The target is an HPr family phosphocarrier protein from Propionibacteriaceae.

Target sequence: MMSRTVVVADPQGVHAMLVHELCQTADEYSSSVWILTQGNRSSLARAVELLALGIRSGTPVKVVADGIDEAEALAAVCALLEFAP

Starting binder sequence: PSEEQREVFHRIQDVLAFMIVHVRASFNARVREMILRALEFLRDQAEEQGLEDIAERIEELYERVARASEDEAEELVEAMRELREIVEEAANN

Co-folded model of the target and the binder:
Amino acid sequence: MMSRTVVVADPQGVHAMLVHELCQTADEYSSSVWILTQGNRSSLARAVELLALGIRSGTPVKVVADGIDEAEALAAVCALLEFAP
Amino acid sequence: PSEEQREVFHRIQDVLAFMIVHVRASFNARVREMILRALEFLRDQAEEQGLEDIAERIEELYERVARASEDEAEELVEAMRELREIVEEAANN
């Protein structure tokens, strides 16, 4: 299990297109990936729930990956969150 | 509406669109749980922004999703579409 806190860089926050990319990217790995922010938790397997959180630009989020490829999964998801498109 | 209220309206629209896709593909226990949790988040956000009528309608949809059988997918889709129309009208007025 590995985790990293990143700040959401996208000016629109975690919007529908970014949710799609996050969930597609997480699905490429065998590890389970989820995020923790503001007392809430959402798995990247649950796109509808993730979008509904309403995570805004500049919000710190803790990304957690747990599995055989957790290091790679964590790096890929964090890159999507911390680099603006 | 305020900028924050517009953000909530747009988010509700997007989340409902995602819900419709998932319900049409497969309305099972996992999809139900995901949808219920999303509706709780949206209801709380609507309440925070003073959108009481919208929050109440979200709560009604929540109860409908919680009680629906797995063969009632199209009825849920229609309820979600109706809520999207209500939210769209509220956003424009």
């Amino acid at each position: 299990m590995m985790s990293r806190t990143v700040v959401v860089a996208d000016p629109q926050g975690v919007h529908a297109m970014l949710v799609h990319e996050l969930c597609q990217t997480a699905d490429e790995y065998s590890s389970s990936v989820w995020i923790l922010t503001q007392g809430n938790r959402s798995s990247l397997a649950r796109a509808v729930e993730l979008l509904a959180l309403g995570i805004r630009s500049g919000t710190p989020v803790k990304v957690v990956a747990d599995g055989i490829d957790e290091a790679e999964a964590l790096a890929a998801v964090c890159a999507l969150l911390e680099f603006a498109p | 509406p305020s900028e924050e209220q517009r953000e909530v309206f747009h988010r509700i629209q997007d989340v409902l669109a995602f819900m419709i896709v998932h319900v049409r593909a497969s309305f099972n226990a996992r999809v139900r749980e995901m949808i219920l949790r999303a509706l709780e988040f949206l209801r709380d956000q609507a309440e925070e922004q003073g959108l009481e009528d919208i929050a109440e309608r979200i709560e009604e949809l929540y109860e409908r999703v919680a009680r629906a059988s797995e063969d009632e997918a199209e009825e849920l889709v229609e309820a979600m579409r109706e809520l999207r129309e209500i939210v769209e009208e509220a956003a424009n007025n």

All structures and binding changes described here are computed predictions, not experimental observations.

What do D14→P, E33→P and L42→I do to the starting binder? D14 in helix 1 rests on target A16, while in helix 2, E33 grazes target R46 and L42 contacts target A52.

Prediction: The candidate is a far poorer predicted binder, with no reliable placement on the target. Proline lacks the backbone NH that a helix needs, so the two prolines may distort both contact helices.

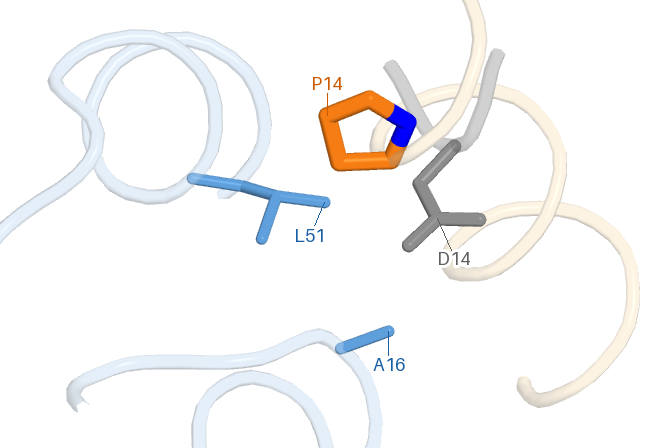
D14→P beside target A16 and L51, with the old side chain gray, the new one orange and target residues blue. In every panel, a dashed line is a polar contact in that particular model; some don't hold up in repeat predictions, and the text doesn't count them.

What about E33→Y with Q45→L? Binder E33 only brushes target R46, and Q45 hydrogen-bonds to the backbone of target A52.

Prediction: The pair is computed to be highly unfavorable, and no dependable complex emerges. Leucine's side chain cannot make that hydrogen bond, a plausible cost, though the tyrosine may also contribute.

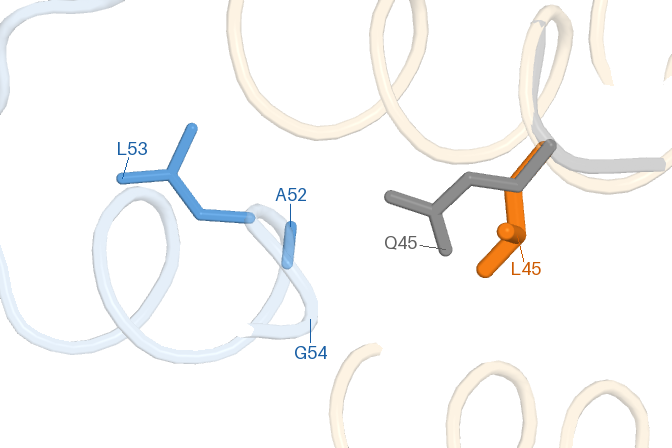
Q45→L overlaid on the parent's pose, near target A52, L53 and G54.

How does the binder respond to A17→D in helix 1 and E74→G in helix 4? Neither original residue has a steady contact with the target.

Prediction: The modelled interaction gets stronger, and this candidate becomes the parent sequence. Neither new residue makes steady contact either, so the contacts do not explain the gain.

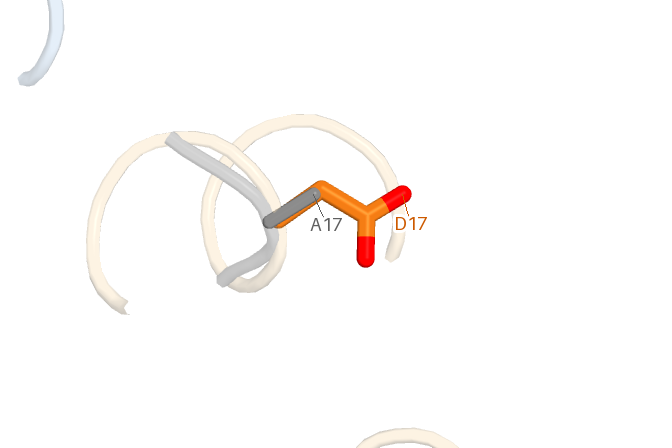
A17→D, with no target residue near enough to be drawn.

What follows from M34→N, F41→L and V87→A? In helix 2, M34 lies against target R46 and V48, and F41 covers target N40, E49, A52 and L53. V87 in helix 4 has no lasting contact.

Prediction: These substitutions are predicted to be advantageous, and all three join the parent sequence. N34 keeps the methionine's contacts and adds hydrogen bonds to the backbone of target V48 and E49. L41 touches just A52 and L53, and binder R37 now reaches target R46. An amide suits exposed backbone and leucine suits a small nonpolar patch, but neither can be credited alone.

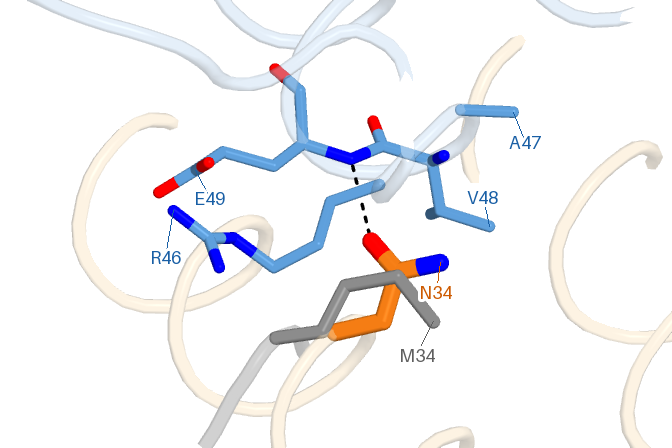
M34→N beside target R46, A47, V48 and E49.

Does it matter if the binder takes V21→P in helix 1 and E33→D in helix 2? Neither position steadily touches the target in the parent sequence.

Prediction: This is expected to be a much weaker binder. The new residues make no steady contact, but others shift. Binder R11 gains target A52 and D14 gains L51, while H22 leaves V48 and N34 loses both R46 and its hydrogen bond to V48. A proline bending helix 1 could account for this.

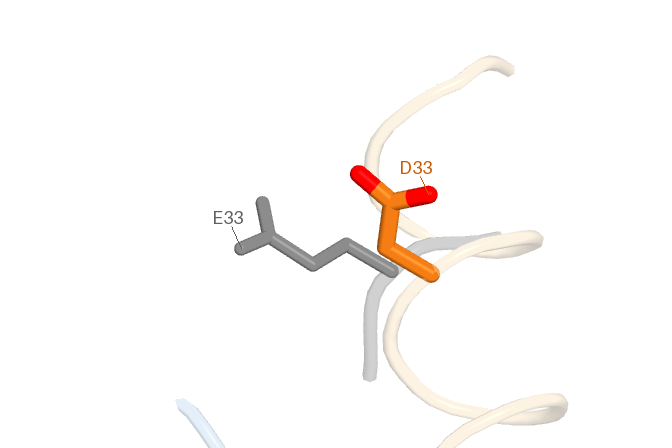
E33→D, with no target residue within drawing range.

How do R11→N, F18→Y and N34→I fare together? Binder R11 sits on target G54, near the like-charged R56. F18 nestles among target A16, V19, A47, V48 and L51, and N34 contacts R46 and V48 while bonding to the backbone of V48 and E49.

Prediction: The modelled interaction gets much weaker. N11 only skims the target, Y18 loses A16 and V19, and I34 keeps the packing without the hydrogen bonds. Binder R37 also leaves target R46. Tyrosine's hydroxyl may suit the nonpolar patch poorly, though several losses coincide here.

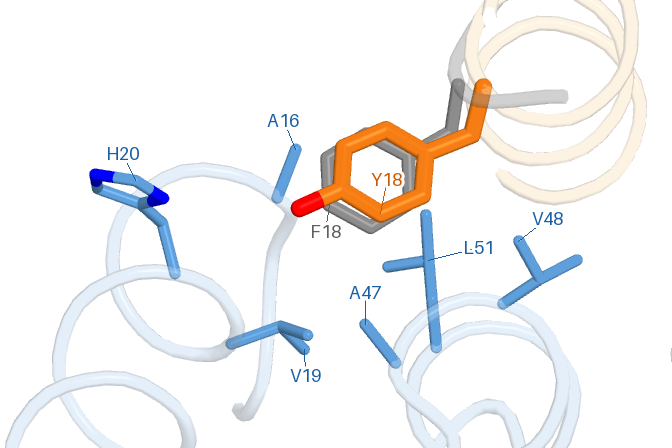
F18→Y among target A16, V19, H20, A47, V48 and L51.

What if F18→Y comes with L41→V and L42→S instead? Binder F18 occupies that same nonpolar patch, L41 meets target A52 and L53, and L42 meets A52.

Prediction: The result is a poorer predicted binder. Y18 again loses target A16, V41 retains both partners, and S42 hardly reaches A52. Shortening both leucines, and making one polar, probably thins the hydrophobic cover over A52.

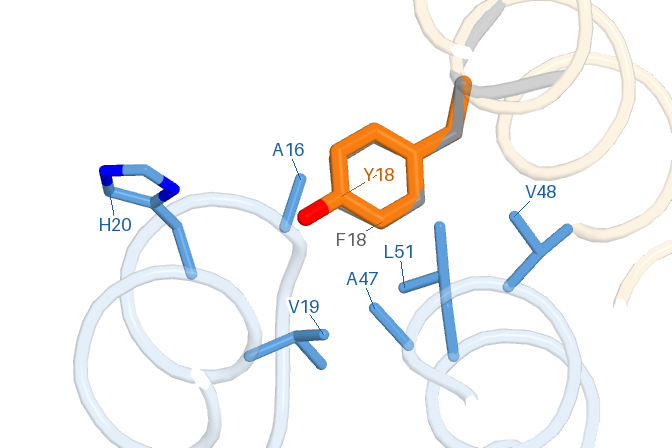
F18→Y shown with target A16, V19, H20, A47, V48 and L51.

What is the effect of R11→M, V15→T and F18→M, all in helix 1? R11 contacts target G54, V15 sits against target L51 and A52, and F18 spans the patch from A16 to L51.

Prediction: The combination is computed to be strongly unfavorable. M18 retains all the phenylalanine's partners and M11 touches L51 and G54, but T15 makes only glancing contact. Binder E33 gains a salt bridge to target R46, while N34 loses its bond to V48 and R37 leaves R46. A polar threonine facing nonpolar residues is one likely cost, and losing the arginine may be another.

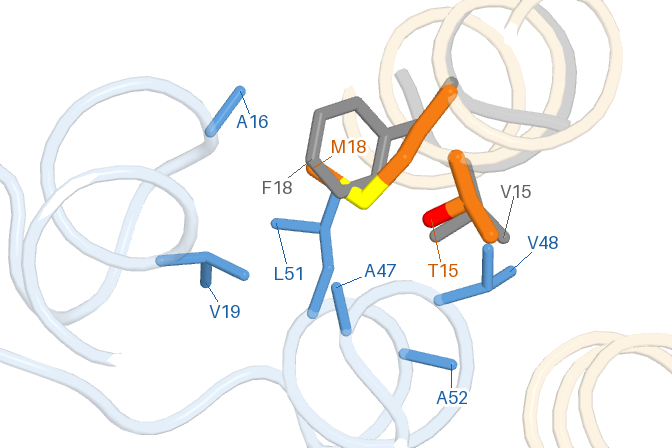
V15→T and F18→M with target A16, V19, A47, V48, L51 and A52.

Where do R11→Y, F18→I and L41→H lead? Binder R11 rests on target G54, F18 on the nonpolar patch around V48 and L51, and L41 on A52 and L53.

Prediction: They are predicted to be severely damaging, leaving the binder's position uncertain. Isoleucine branches close to the backbone and may not reach across the patch, while histidine brings polarity to a hydrophobic contact.

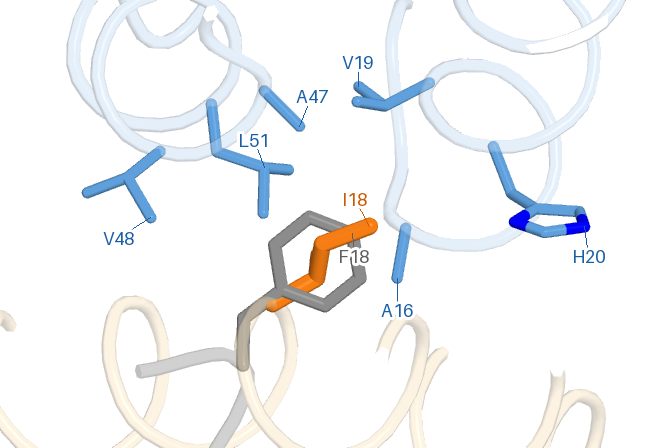
F18→I near target A16, V19, H20, A47, V48 and L51.

And F18→M alongside R30→E and E56→R? F18 touches target A16, V19, A47, V48 and L51. Binder R30 in helix 2 and E56 in helix 3 have no steady contacts.

Prediction: This candidate is expected to be a stronger binder and takes over as the parent sequence. M18 keeps all those partners except V19, and the new charged residues make no steady contact. N34 loses its hydrogen bond to target V48, and binder R37 leaves R46, so the contacts offer no clear explanation. Flexible, nonpolar methionine appears compatible with the patch, which suggests that the other substitutions were the trouble when it accompanied R11→M and V15→T.

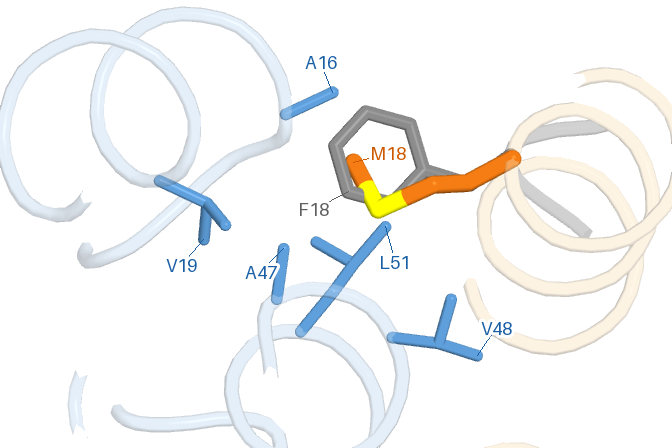
F18→M among target A16, V19, A47, V48 and L51.

What happens with M19→E, H22→F and A38→L? All three original residues press on target V48, two from helix 1 and one from helix 2.

Prediction: The modelled interaction weakens sharply, and no trustworthy arrangement is found. Glutamate would put a charge against the valine, and the two larger side chains may crowd it.

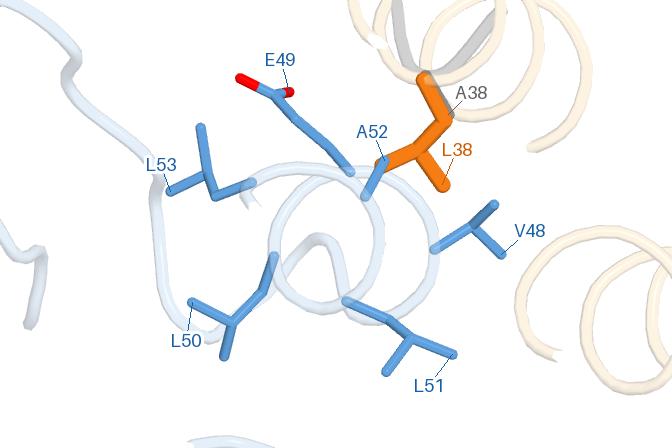
A38→L superimposed on the parent's pose, with target V48 through L53.

How about D14→E and M19→F in helix 1? D14 now just brushes target L51, and M19 contacts target V48.

Prediction: The pair makes a far poorer predicted binder. E14 grazes target H15, A16 and L51, and F19 still touches V48. However, binder M18 loses A16, and N34 loses both its contact with V48 and its bond to E49. The rigid ring may push the target's valine away from neighboring binder residues.

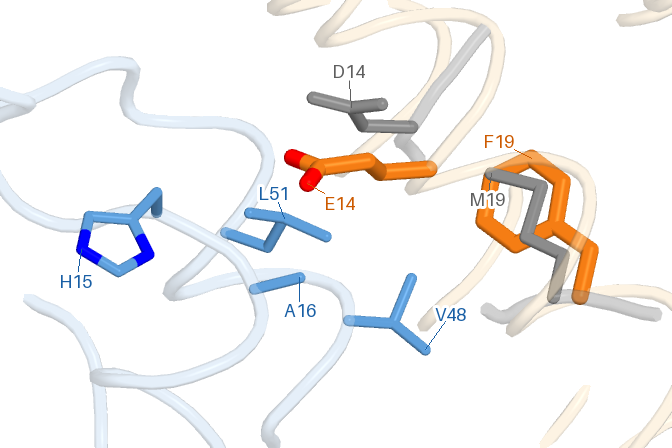
D14→E and M19→F with target H15, A16, V48 and L51.

What comes of E4→Q, R11→T and A38→N? In helix 1, E4 lightly touches target R56 and R11 lies on G54. A38 in helix 2 faces target V48.

Prediction: This set is computed to be very unfavorable and yields no convincing complex. Asparagine is larger and more polar than alanine, probably an awkward neighbor for V48, and threonine may be too short to reach G54.

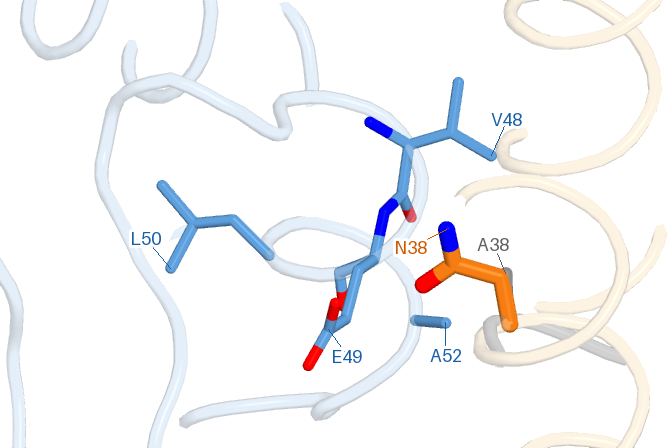
A38→N placed on the parent's pose, near target V48, E49, L50 and A52.

How does helix 2 respond to A38→Y, L41→I and Q45→N? A38 contacts target V48, L41 covers A52 and L53, and Q45 hydrogen-bonds to the A52 backbone.

Prediction: A much weaker binder is expected, with no settled binding position. Tyrosine likely needs more room than the alanine leaves, and the shorter asparagine may fall short of the target's backbone.

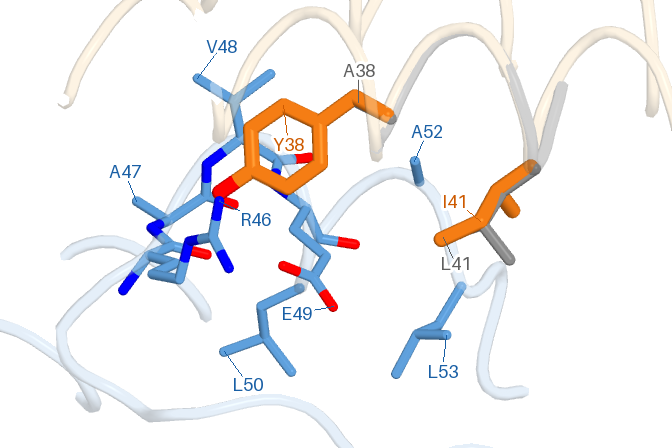
A38→Y and L41→I laid over the parent's pose, with target residues including V48, E49, A52 and L53.

What do R11→F, V15→I and A38→N bring? Binder R11 meets target G54, V15 meets L51 and A52, and A38 meets V48.

Prediction: Together they are predicted to be highly damaging, and the complex cannot be modelled with confidence. Enlarging both 15 and 38 may hold the helices off the target, although the phenylalanine could share the blame.

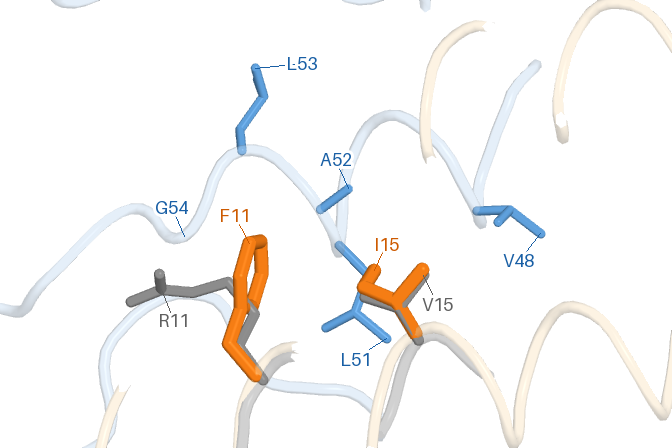
R11→F and V15→I overlaid on the parent's pose, near target V48, L51, A52, L53 and G54.

What about H10→N, H22→Q and a return to methionine with N34→M? Binder H10 has no steady contact and H22 touches target V48. N34 rests on R46 and V48 and bonds to the E49 backbone.

Prediction: The substitutions are predicted to be tolerated, with essentially no change, and the parent sequence is kept. N10 and Q22 make no steady contact, M34 keeps the packing without the hydrogen bond, and binder M18 loses target A16. Neither the histidine contact nor that hydrogen bond seems essential in this setting.

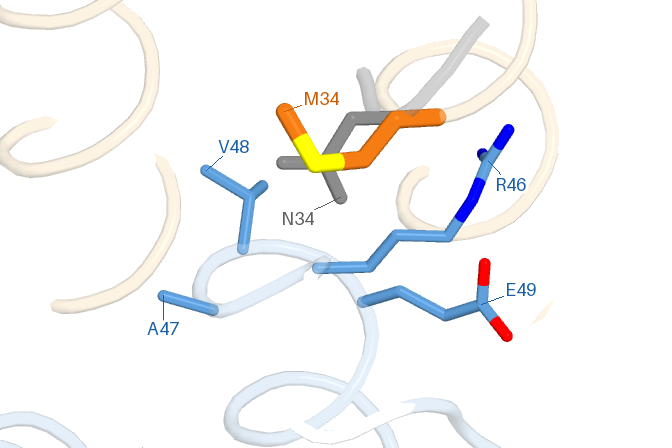
N34→M beside target R46, A47, V48 and E49.

How do V15→W and R37→Y play out? Binder V15 sits against target L51 and A52, while R37 lies along target E49 and forms a salt bridge with it.

Prediction: The modelled interaction becomes far weaker, with no credible placement. Tryptophan is probably too bulky for the valine's space, and tyrosine cannot supply the positive charge that pairs with E49.

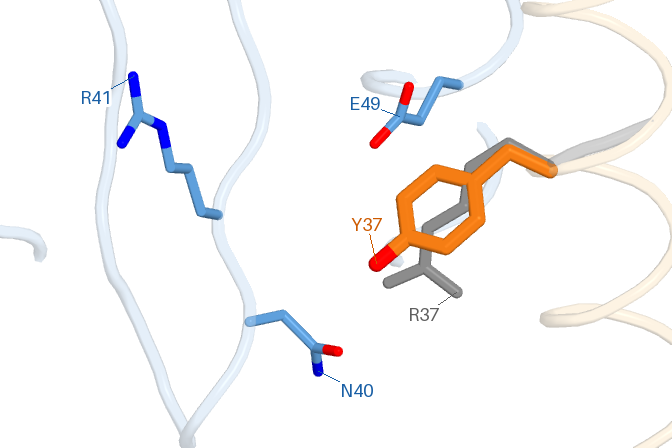
R37→Y set on the parent's pose, with target N40, R41 and E49.

What results from E7→Q, R11→Y and V15→I along helix 1? E7 forms a salt bridge with target R56, R11 rests on G54, and V15 contacts L51 and A52.

Prediction: This is a much poorer predicted binder, and its position on the target is unresolved. Glutamine gives up the charge pairing with R56, and the changes at 11 and 15 may disturb a close fit.

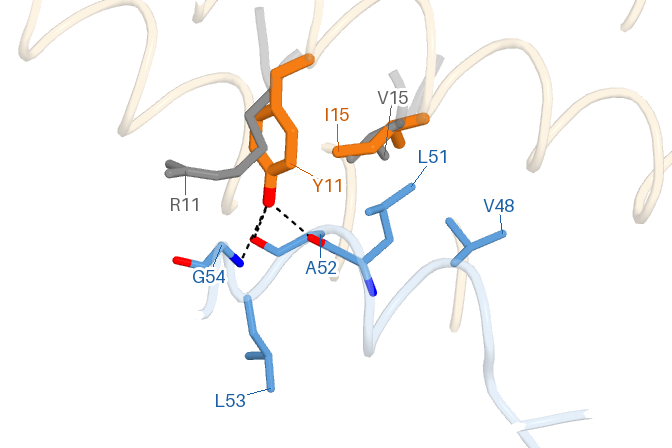
R11→Y and V15→I near target V48, L51, A52, L53 and G54.

The best design overall carries A17→D, F18→M, R30→E, M34→N, F41→L, E56→R, E74→G and V87→A. It is expected to be a far stronger binder than the starting sequence, and its interface is modelled with confidence.

Final binder sequence: PSEEQREVFHRIQDVLDMMIVHVRASFNAEVRENILRALELLRDQAEEQGLEDIARRIEELYERVARASEDEAGELVEAMRELREIAEEAANN

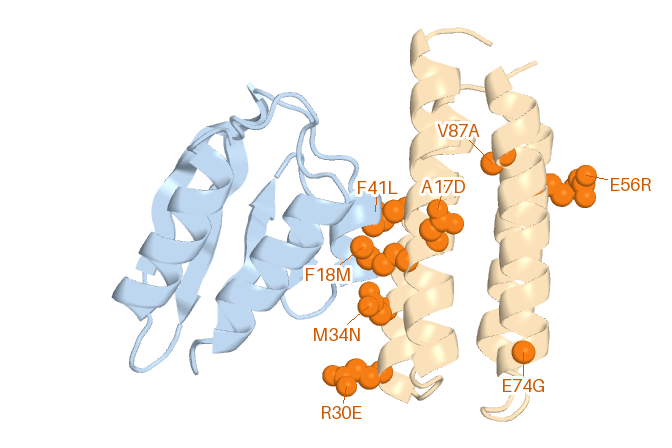
The whole final complex, with the target pale blue, the binder pale orange and side chains that differ from the start as orange spheres.

The predictions favor two intact helices fitted closely around the target's nonpolar V48, L51, A52 and L53. On the binder, that means a compact valine at 15, methionine or phenylalanine at 18, methionine at 19, a small alanine at 38, and leucines at 41 and 42. Around this core, they favor glutamate at 7 for target R56, arginine at 37 for target E49, and glutamine at 45 for the A52 backbone. Arginine at 11 is worth keeping despite the nearby positive charge of target R56, since every candidate replacing it is computed to be much less favorable. Positions 22 and 34 appear more forgiving, with asparagine at 34 offering a backbone hydrogen bond.

The predictions argue against prolines within the contact helices, extra bulk at 15 or 38, polar groups in the nonpolar core, and removal of the salt bridges. Because every candidate combines substitutions, these preferences for individual positions remain inferences.